Mutating a minibinder against a DUF559 domain protein

The target is a DUF559 domain-containing protein from Acidaminococcus.

Target sequence: MMNESNPYVKHQKLQQKAKELRKNMSRAEKRLWFAFLRHHSVKWRRFKVFDDYIVTFYCVKAQLVINVIDGQEADEETLAYIQARTEFLKQWGLEEVRFSEKDVLQYFDTICYEIDNKVQSRIQENPARRSQYHADYCIYSTIPWP

Starting minibinder: MRRRYTPEEREARRRIRRELKALLRKMVRSYFSNGGPNLVRFRIRARMRAFDFIVRRLEEYGLDDADEFMDEFERLLDRLLEERRRRR

Co-folded model of the target and the binder:
Amino acid sequence: MMNESNPYVKHQKLQQKAKELRKNMSRAEKRLWFAFLRHHSVKWRRFKVFDDYIVTFYCVKAQLVINVIDGQEADEETLAYIQARTEFLKQWGLEEVRFSEKDVLQYFDTICYEIDNKVQSRIQENPARRSQYHADYCIYSTIPWP
Amino acid sequence: MRRRYTPEEREARRRIRRELKALLRKMVRSYFSNGGPNLVRFRIRARMRAFDFIVRRLEEYGLDDADEFMDEFERLLDRLLEERRRRR
């Protein structure tokens, strides 16, 4: 019998699930990735595994997580997972921003602006990152967003 | 990237490329006709429109080639922007 509680086996299952999620992205997730995050001034990872959790997008430089959520009413088990994930991210110094799939599809320009602003703010708060980011710093911060 | 395609799939991919190029030329023409404001914002919006188009067309044929088409789109966009910059 496979030892499902074995930490190594559990981690491998999560990595396999993350791989499947990358292959089966929702339309909102695909739009955010292909139209914005893939070309952003900072690097993003899709479906990064943290401990027992998977996040939709992660930026190392900003220590920032973006989670795209369905917006549908979730059952009790799913709500508990989301809450535990949020608490875990806070404990690890990762900021979490959540967007509904509807908002990504309907308010895309606004969401891109919010993400870029959050990244810039997080990098400015970390002086050690400021000099590394300087060459790329202005690509989106000079955008005259309405 | 070495995926073999049926003749129908190859024709569909050729059609999508032609339509994508036509769409992009129209967007670039309009952008410069309006004075060419805010290139970064234009690129984001062009990518969004290209992605929505590509995904819809690929789904019609059961294809999942979005990465490849978006890379082709980026190369085409850069070329068209450079052409217009030189010929203003």

All structures and binding effects here are computed, and would need experiments to confirm them.

The first variant, I44L/F51Q, ranks far lower than the starting design. Both positions lie on the binder's second helix, where I44 rests against the target's F36, Y140 and W145, and F51 against its K30, R31 and F34. With the mutations, the binder cannot be placed reliably. Reshaping one hydrophobic contact and making another polar could each do harm, so neither can be singled out. The starting sequence remains the working design.

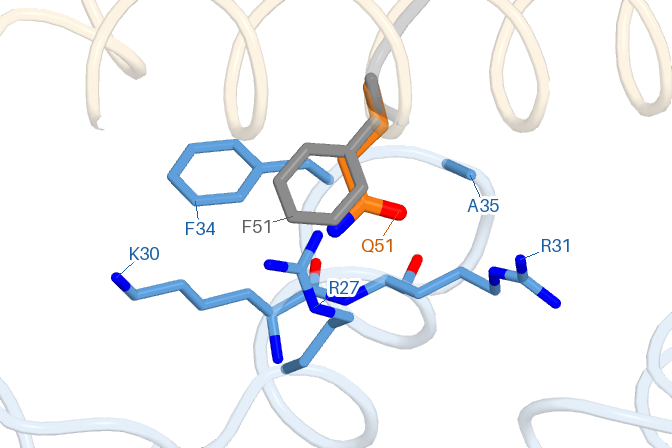
F51Q, with the variant laid onto the earlier design's pose, shows the old side chain in gray, the new one in orange and target residues including K30, R31 and F34 in blue. Here and below, any dashes link polar atoms that lie close in one sampled model; the text goes by what most predictions agree on, which may be fewer bonds.

With N38M, the modelled interaction gets weaker. N38 sits in a binder loop and only grazes the target's I143 and P144, and methionine finds no lasting partner. Elsewhere, binder V55 gains a contact with target R27, while binder R41 loses its salt bridge and R45 its packing with target D109. That suggests a small shift of the whole binder.

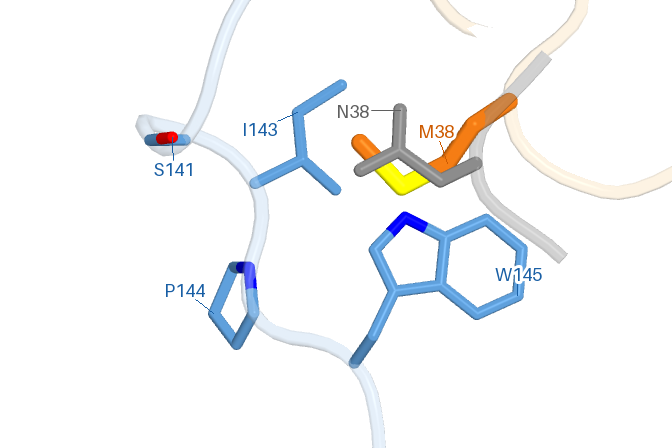
N38M is shown near the target's I143, P144 and W145.

M48G/V55K ranks much lower. On the second helix, M48 lies against the target's R31 and F108, and V55 just reaches its R27. The variant has no dependable binding pose. Glycine removes a side chain and tends to loosen helices, while lysine brings positive charge toward an already positive patch. Either could be responsible.

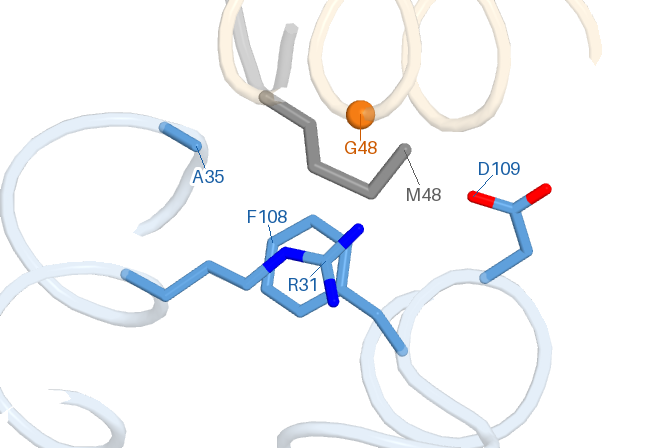
M48G is shown with the target's R31, A35, F108 and D109.

F51Y/M70L makes the modelled interaction far weaker. Binder F51 and M70, the latter on the third helix, both touch the target's F34, and no reliable complex emerges once they change. Tyrosine adds a hydroxyl, and leucine replaces a flexible chain with a shorter, branched one. This pair alone cannot tell us which matters.

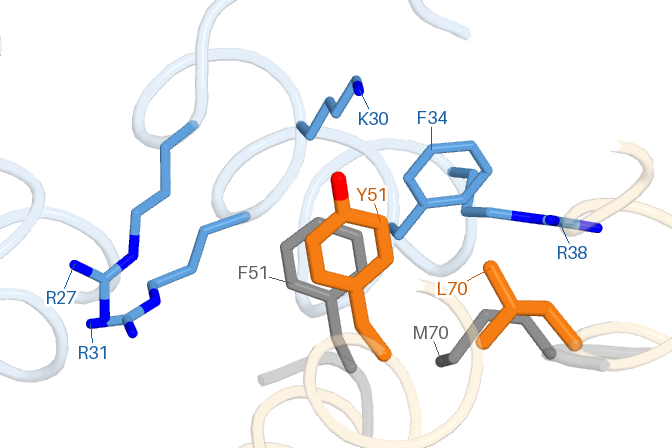
F51Y and M70L are shown with target residues including K30, R31, F34 and R38.

V40P ranks lower. V40, on the binder's second helix, touches Y140 and I143 in a target loop, whereas proline holds no consistent contact. Binder R41 also loses its salt bridge to target D109, and R45 its packing there. Proline restricts the backbone, which may disturb how this stretch of helix meets the target.

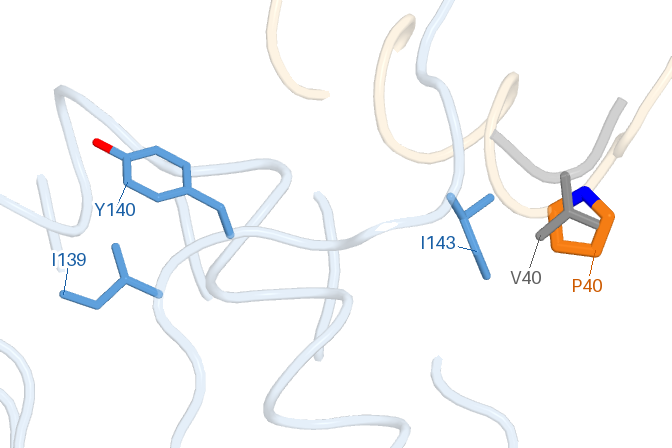
V40P is shown beside the target's I139, Y140 and I143.

The modelled interaction is much weaker with E74K. From the third helix, binder E74 leans on the target's H39 and hydrogen-bonds to it. With lysine, the binder's position becomes uncertain. The likely cost is trading a hydrogen-bond acceptor for a positive charge close to the target's R38 and H39.

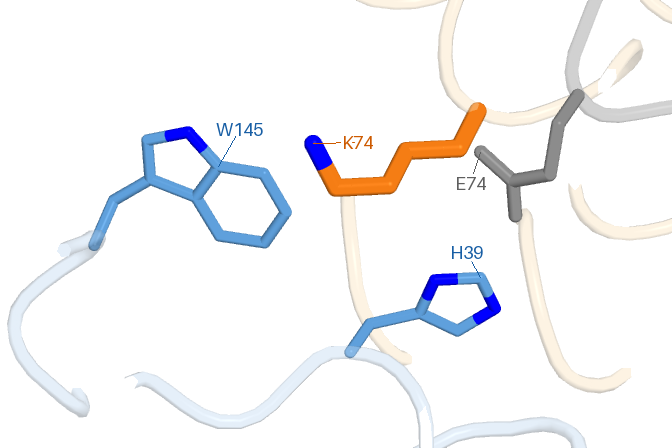
E74K is shown with the target's H39 and W145.

R41F lowers the ranking. Binder R41, on the second helix, forms a salt bridge with target D109 and touches target P146. Phenylalanine keeps neither contact, and nearby binder R45 stops packing against D109. An aromatic ring cannot pair with a carboxylate, and it seems to find no hydrophobic site in compensation.

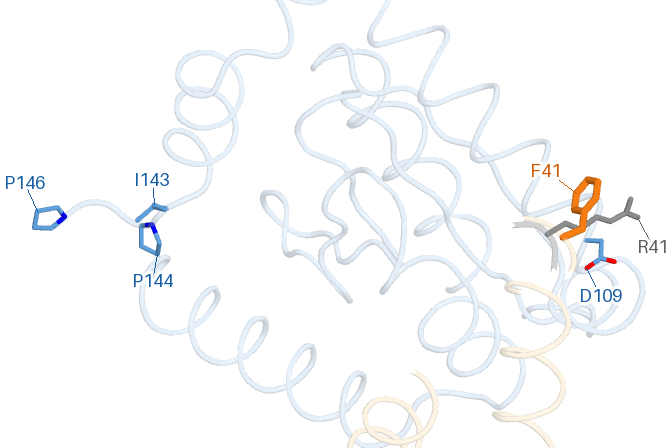
R41F is shown near the target's D109, I143, P144 and P146.

I44V/F51Q ranks far below the working design, and its pose is unresolved. Valine offers one carbon fewer to the target's aromatic cluster of F36, Y140 and W145, while glutamine again replaces the ring next to target F34. Both variants containing F51Q fare badly, which casts suspicion on it, but each also changes binder I44.

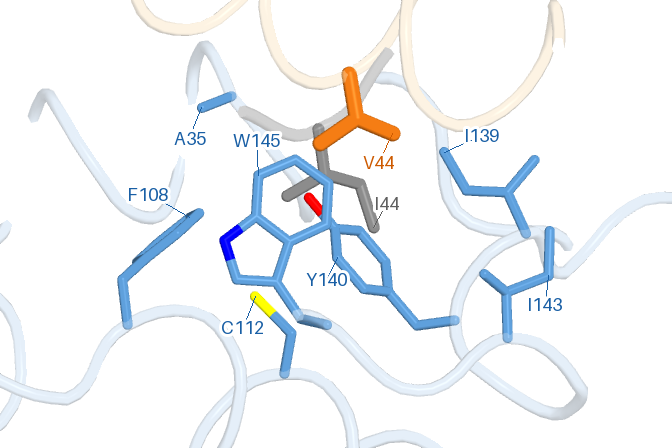
I44V is shown among target residues including F108, Y140 and W145.

For R47L, the modelled interaction gets far weaker. R47 extends from the binder's second helix across the target's A35 and H39, and the leucine variant has no trustworthy placement. Arginine's length and flat, polar tip may suit this surface in a way that a short hydrocarbon cannot.

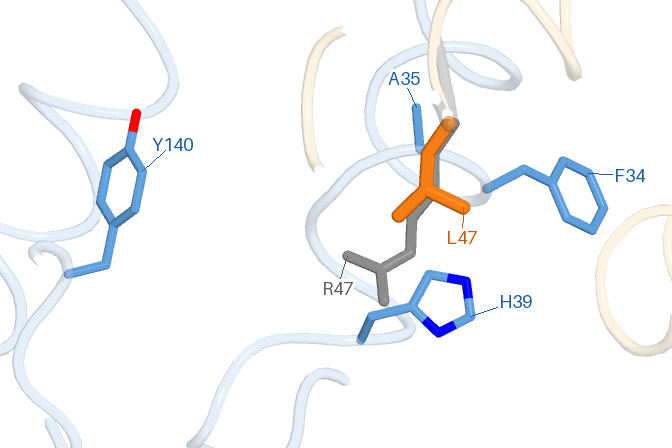
R47L is shown with the target's F34, A35, H39 and Y140.

F51Y on its own ranks far lower. One added hydroxyl is enough to leave the complex poorly defined, so the earlier F51Y/M70L result says little about M70L. The site formed by the target's K30, R31 and F34 may have no room for the hydroxyl, or no partner for it. Lysine and arginine have long hydrocarbon stems, so their surroundings can favor nonpolar groups.

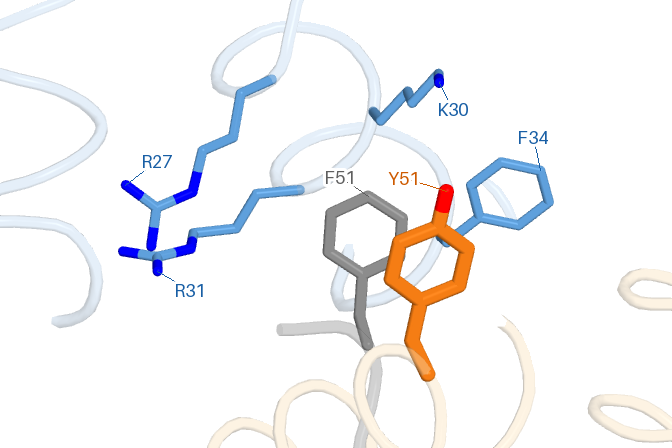
F51Y is shown against the target's R27, K30, R31 and F34.

D67N weakens the modelled interaction. D67, on the third helix, touches the target's F34, and with asparagine the binder no longer docks convincingly. The shape hardly changes, so the missing negative charge is the probable cause, given that the target's R38 is nearby.

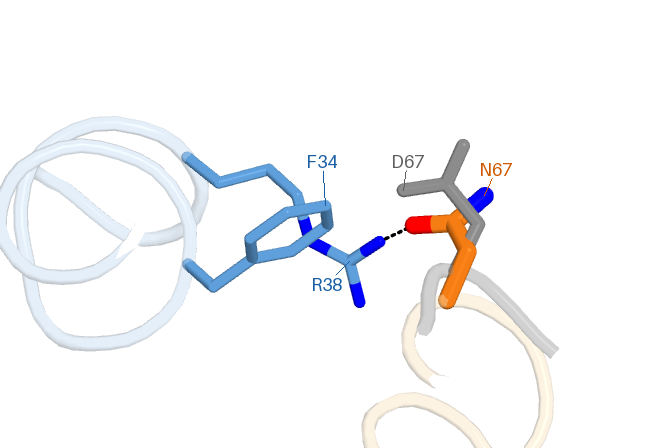
D67N is shown beside the target's F34 and R38.

F51L ranks far higher and becomes the working design. Leucine touches the same target residues as phenylalanine did, K30, R31 and F34, although binder R45 loses its packing against target D109. The contacts alone do not explain the gain. Alongside the tyrosine and glutamine variants, it suggests that this site prefers a compact, fully nonpolar side chain.

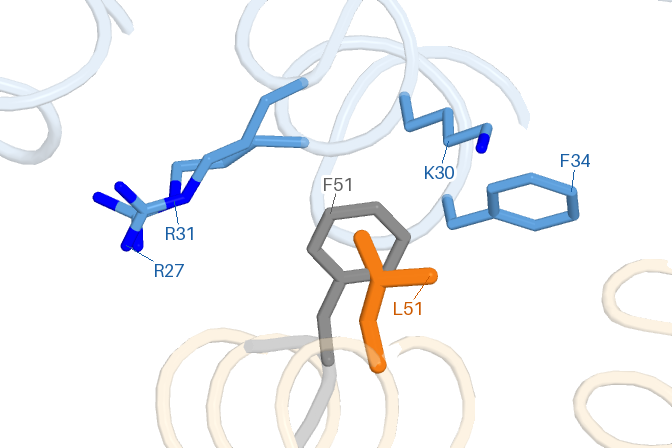
F51L is shown against the target's R27, K30, R31 and F34.

Adding D67E makes the modelled interaction stronger, and the mutation is carried forward. Like aspartate, glutamate touches the target's F34, and no new contact appears. It keeps the charge that D67N removed, reaches further and generally suits helices better, any of which could help here.

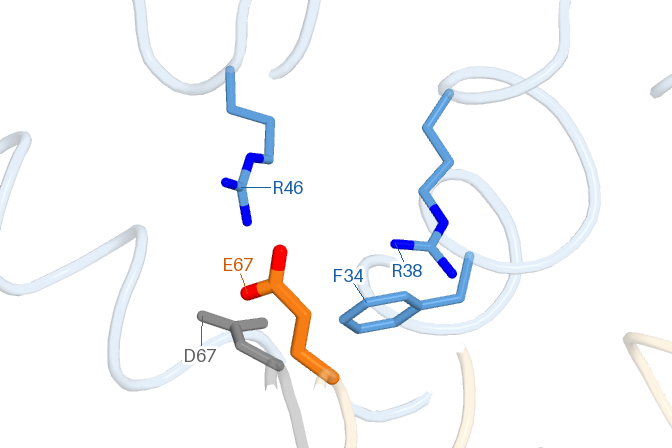
D67E is shown with the target's F34, R38 and R46.

E60Q leaves the ranking about the same and is not kept. This position on the binder's second helix has no regular contact with the target as either glutamate or glutamine. Removing a negative charge appears to matter little away from the interface.

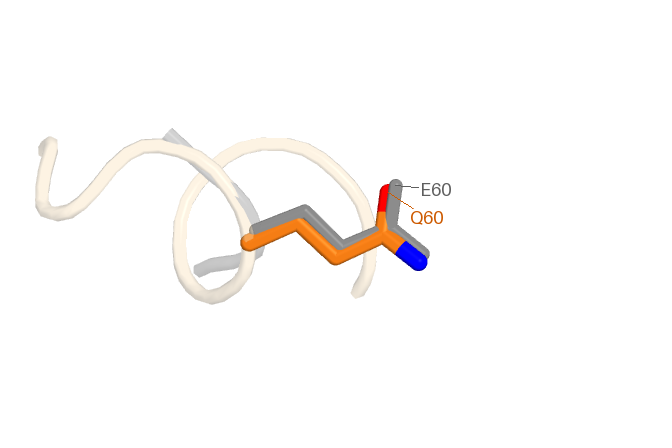
E60Q is shown with no target residue close enough to be drawn.

With M70F, the modelled interaction becomes much weaker. Binder M70 touches the target's F34, and phenylalanine reaches both F34 and R38, but a salt bridge between binder D52 and target R27 disappears. The rigid ring may nudge the helices out of their best fit. An extra contact evidently need not improve a design.

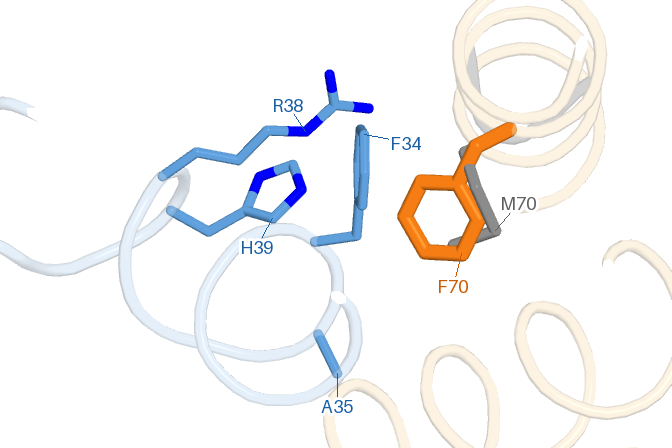
M70F is shown with the target's F34, A35, R38 and H39.

M48A/V55L ranks higher, and both mutations join the working design. Alanine keeps methionine's contact with target F108 but gives up the one with R31. Leucine settles against target K30, which valine only brushed, while binder E74 loses its hydrogen bond to target H39. Unlike M48G/V55K, this pair is helix-friendly and adds no positive charge. That may explain the contrast, though neither mutation is tested alone.

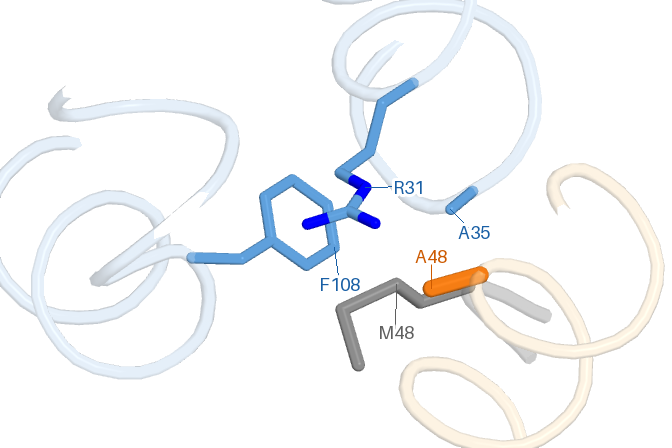
M48A is shown with the target's R31, A35 and F108.

R47K gives a weaker modelled interaction. Lysine still touches the target's A35 but misses H39. Binder I44 trades target Y140 for C112, and binder E74 swaps its packing on H39 for a hydrogen bond to it and a salt bridge with target R38. These gains do not rescue the variant. Since leucine also ranks lower here, arginine's reach and shape probably matter beyond its charge.

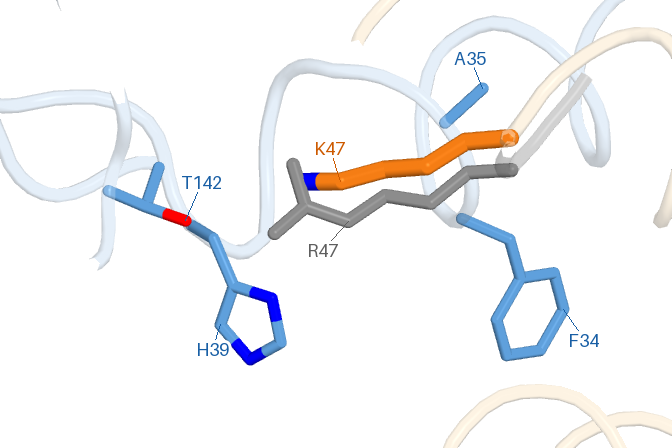
R47K is shown near the target's F34, A35, H39 and T142.

N38D ranks about level with the working design, which keeps its asparagine. Binder N38 now rests on the target's I143, a contact that aspartate drops, and binder I44 also loses touch with target Y140. Together with N38M, this suggests that the loop needs a small polar residue more than it needs that particular contact.

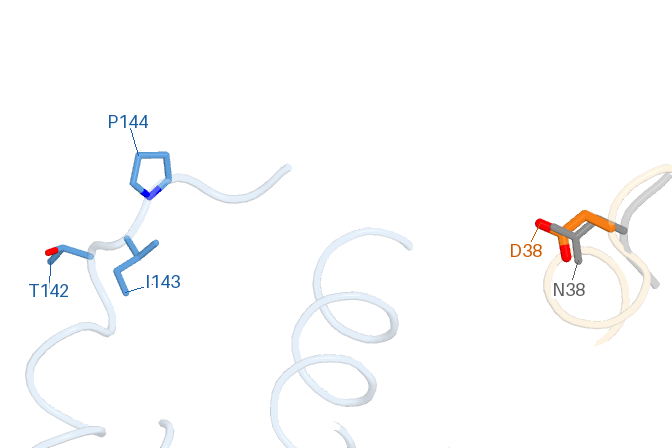
N38D is shown beside the target's T142, I143 and P144.

The best design overall carries M48A/F51L/V55L/D67E. It ranks far higher than the start, and its interface is predicted with confidence.

Final minibinder: MRRRYTPEEREARRRIRRELKALLRKMVRSYFSNGGPNLVRFRIRARARALDFILRRLEEYGLDDAEEFMDEFERLLDRLLEERRRRR

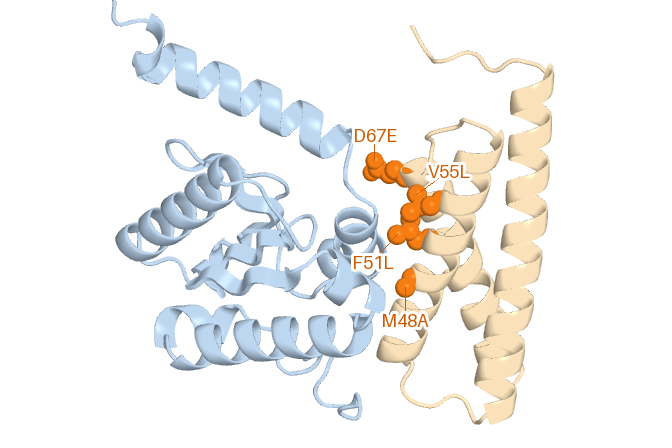
The final complex shows the target in pale blue, the binder in pale orange and the side chains that differ from the start as orange spheres.

For this target, the predictions favor a nonpolar strip along the binder's second helix. V40 meets the target's I139 and I143, I44 meets its F36, F108 and Y140, and A48 meets F108. Further along, L51 lies against the target's K30, R31 and F34, with L55 against K30. Leucine at 51 is the clearest single gain, while A48 and L55 are supported only as a pair. On the third helix, flexible M70 suits the target's F34 better than a ring does.

Around that strip, the predictions favor acidic residues facing the target's basic helix. Binder D52 pairs with target R31 and D71 with R38, while E67 sits by F34 and E74 by H39. Arginine is preferred at binder position 47, across the target's A35 and H39. Binder R45 forms a salt bridge with target D109, and R41, which ends up against target I143, does better than phenylalanine.

The changes that the predictions disfavor are tyrosine at binder position 51, phenylalanine at 41 or 70, proline at 40, methionine at 38, leucine or lysine at 47, and removing or reversing the negative charge at 67 or 74, respectively.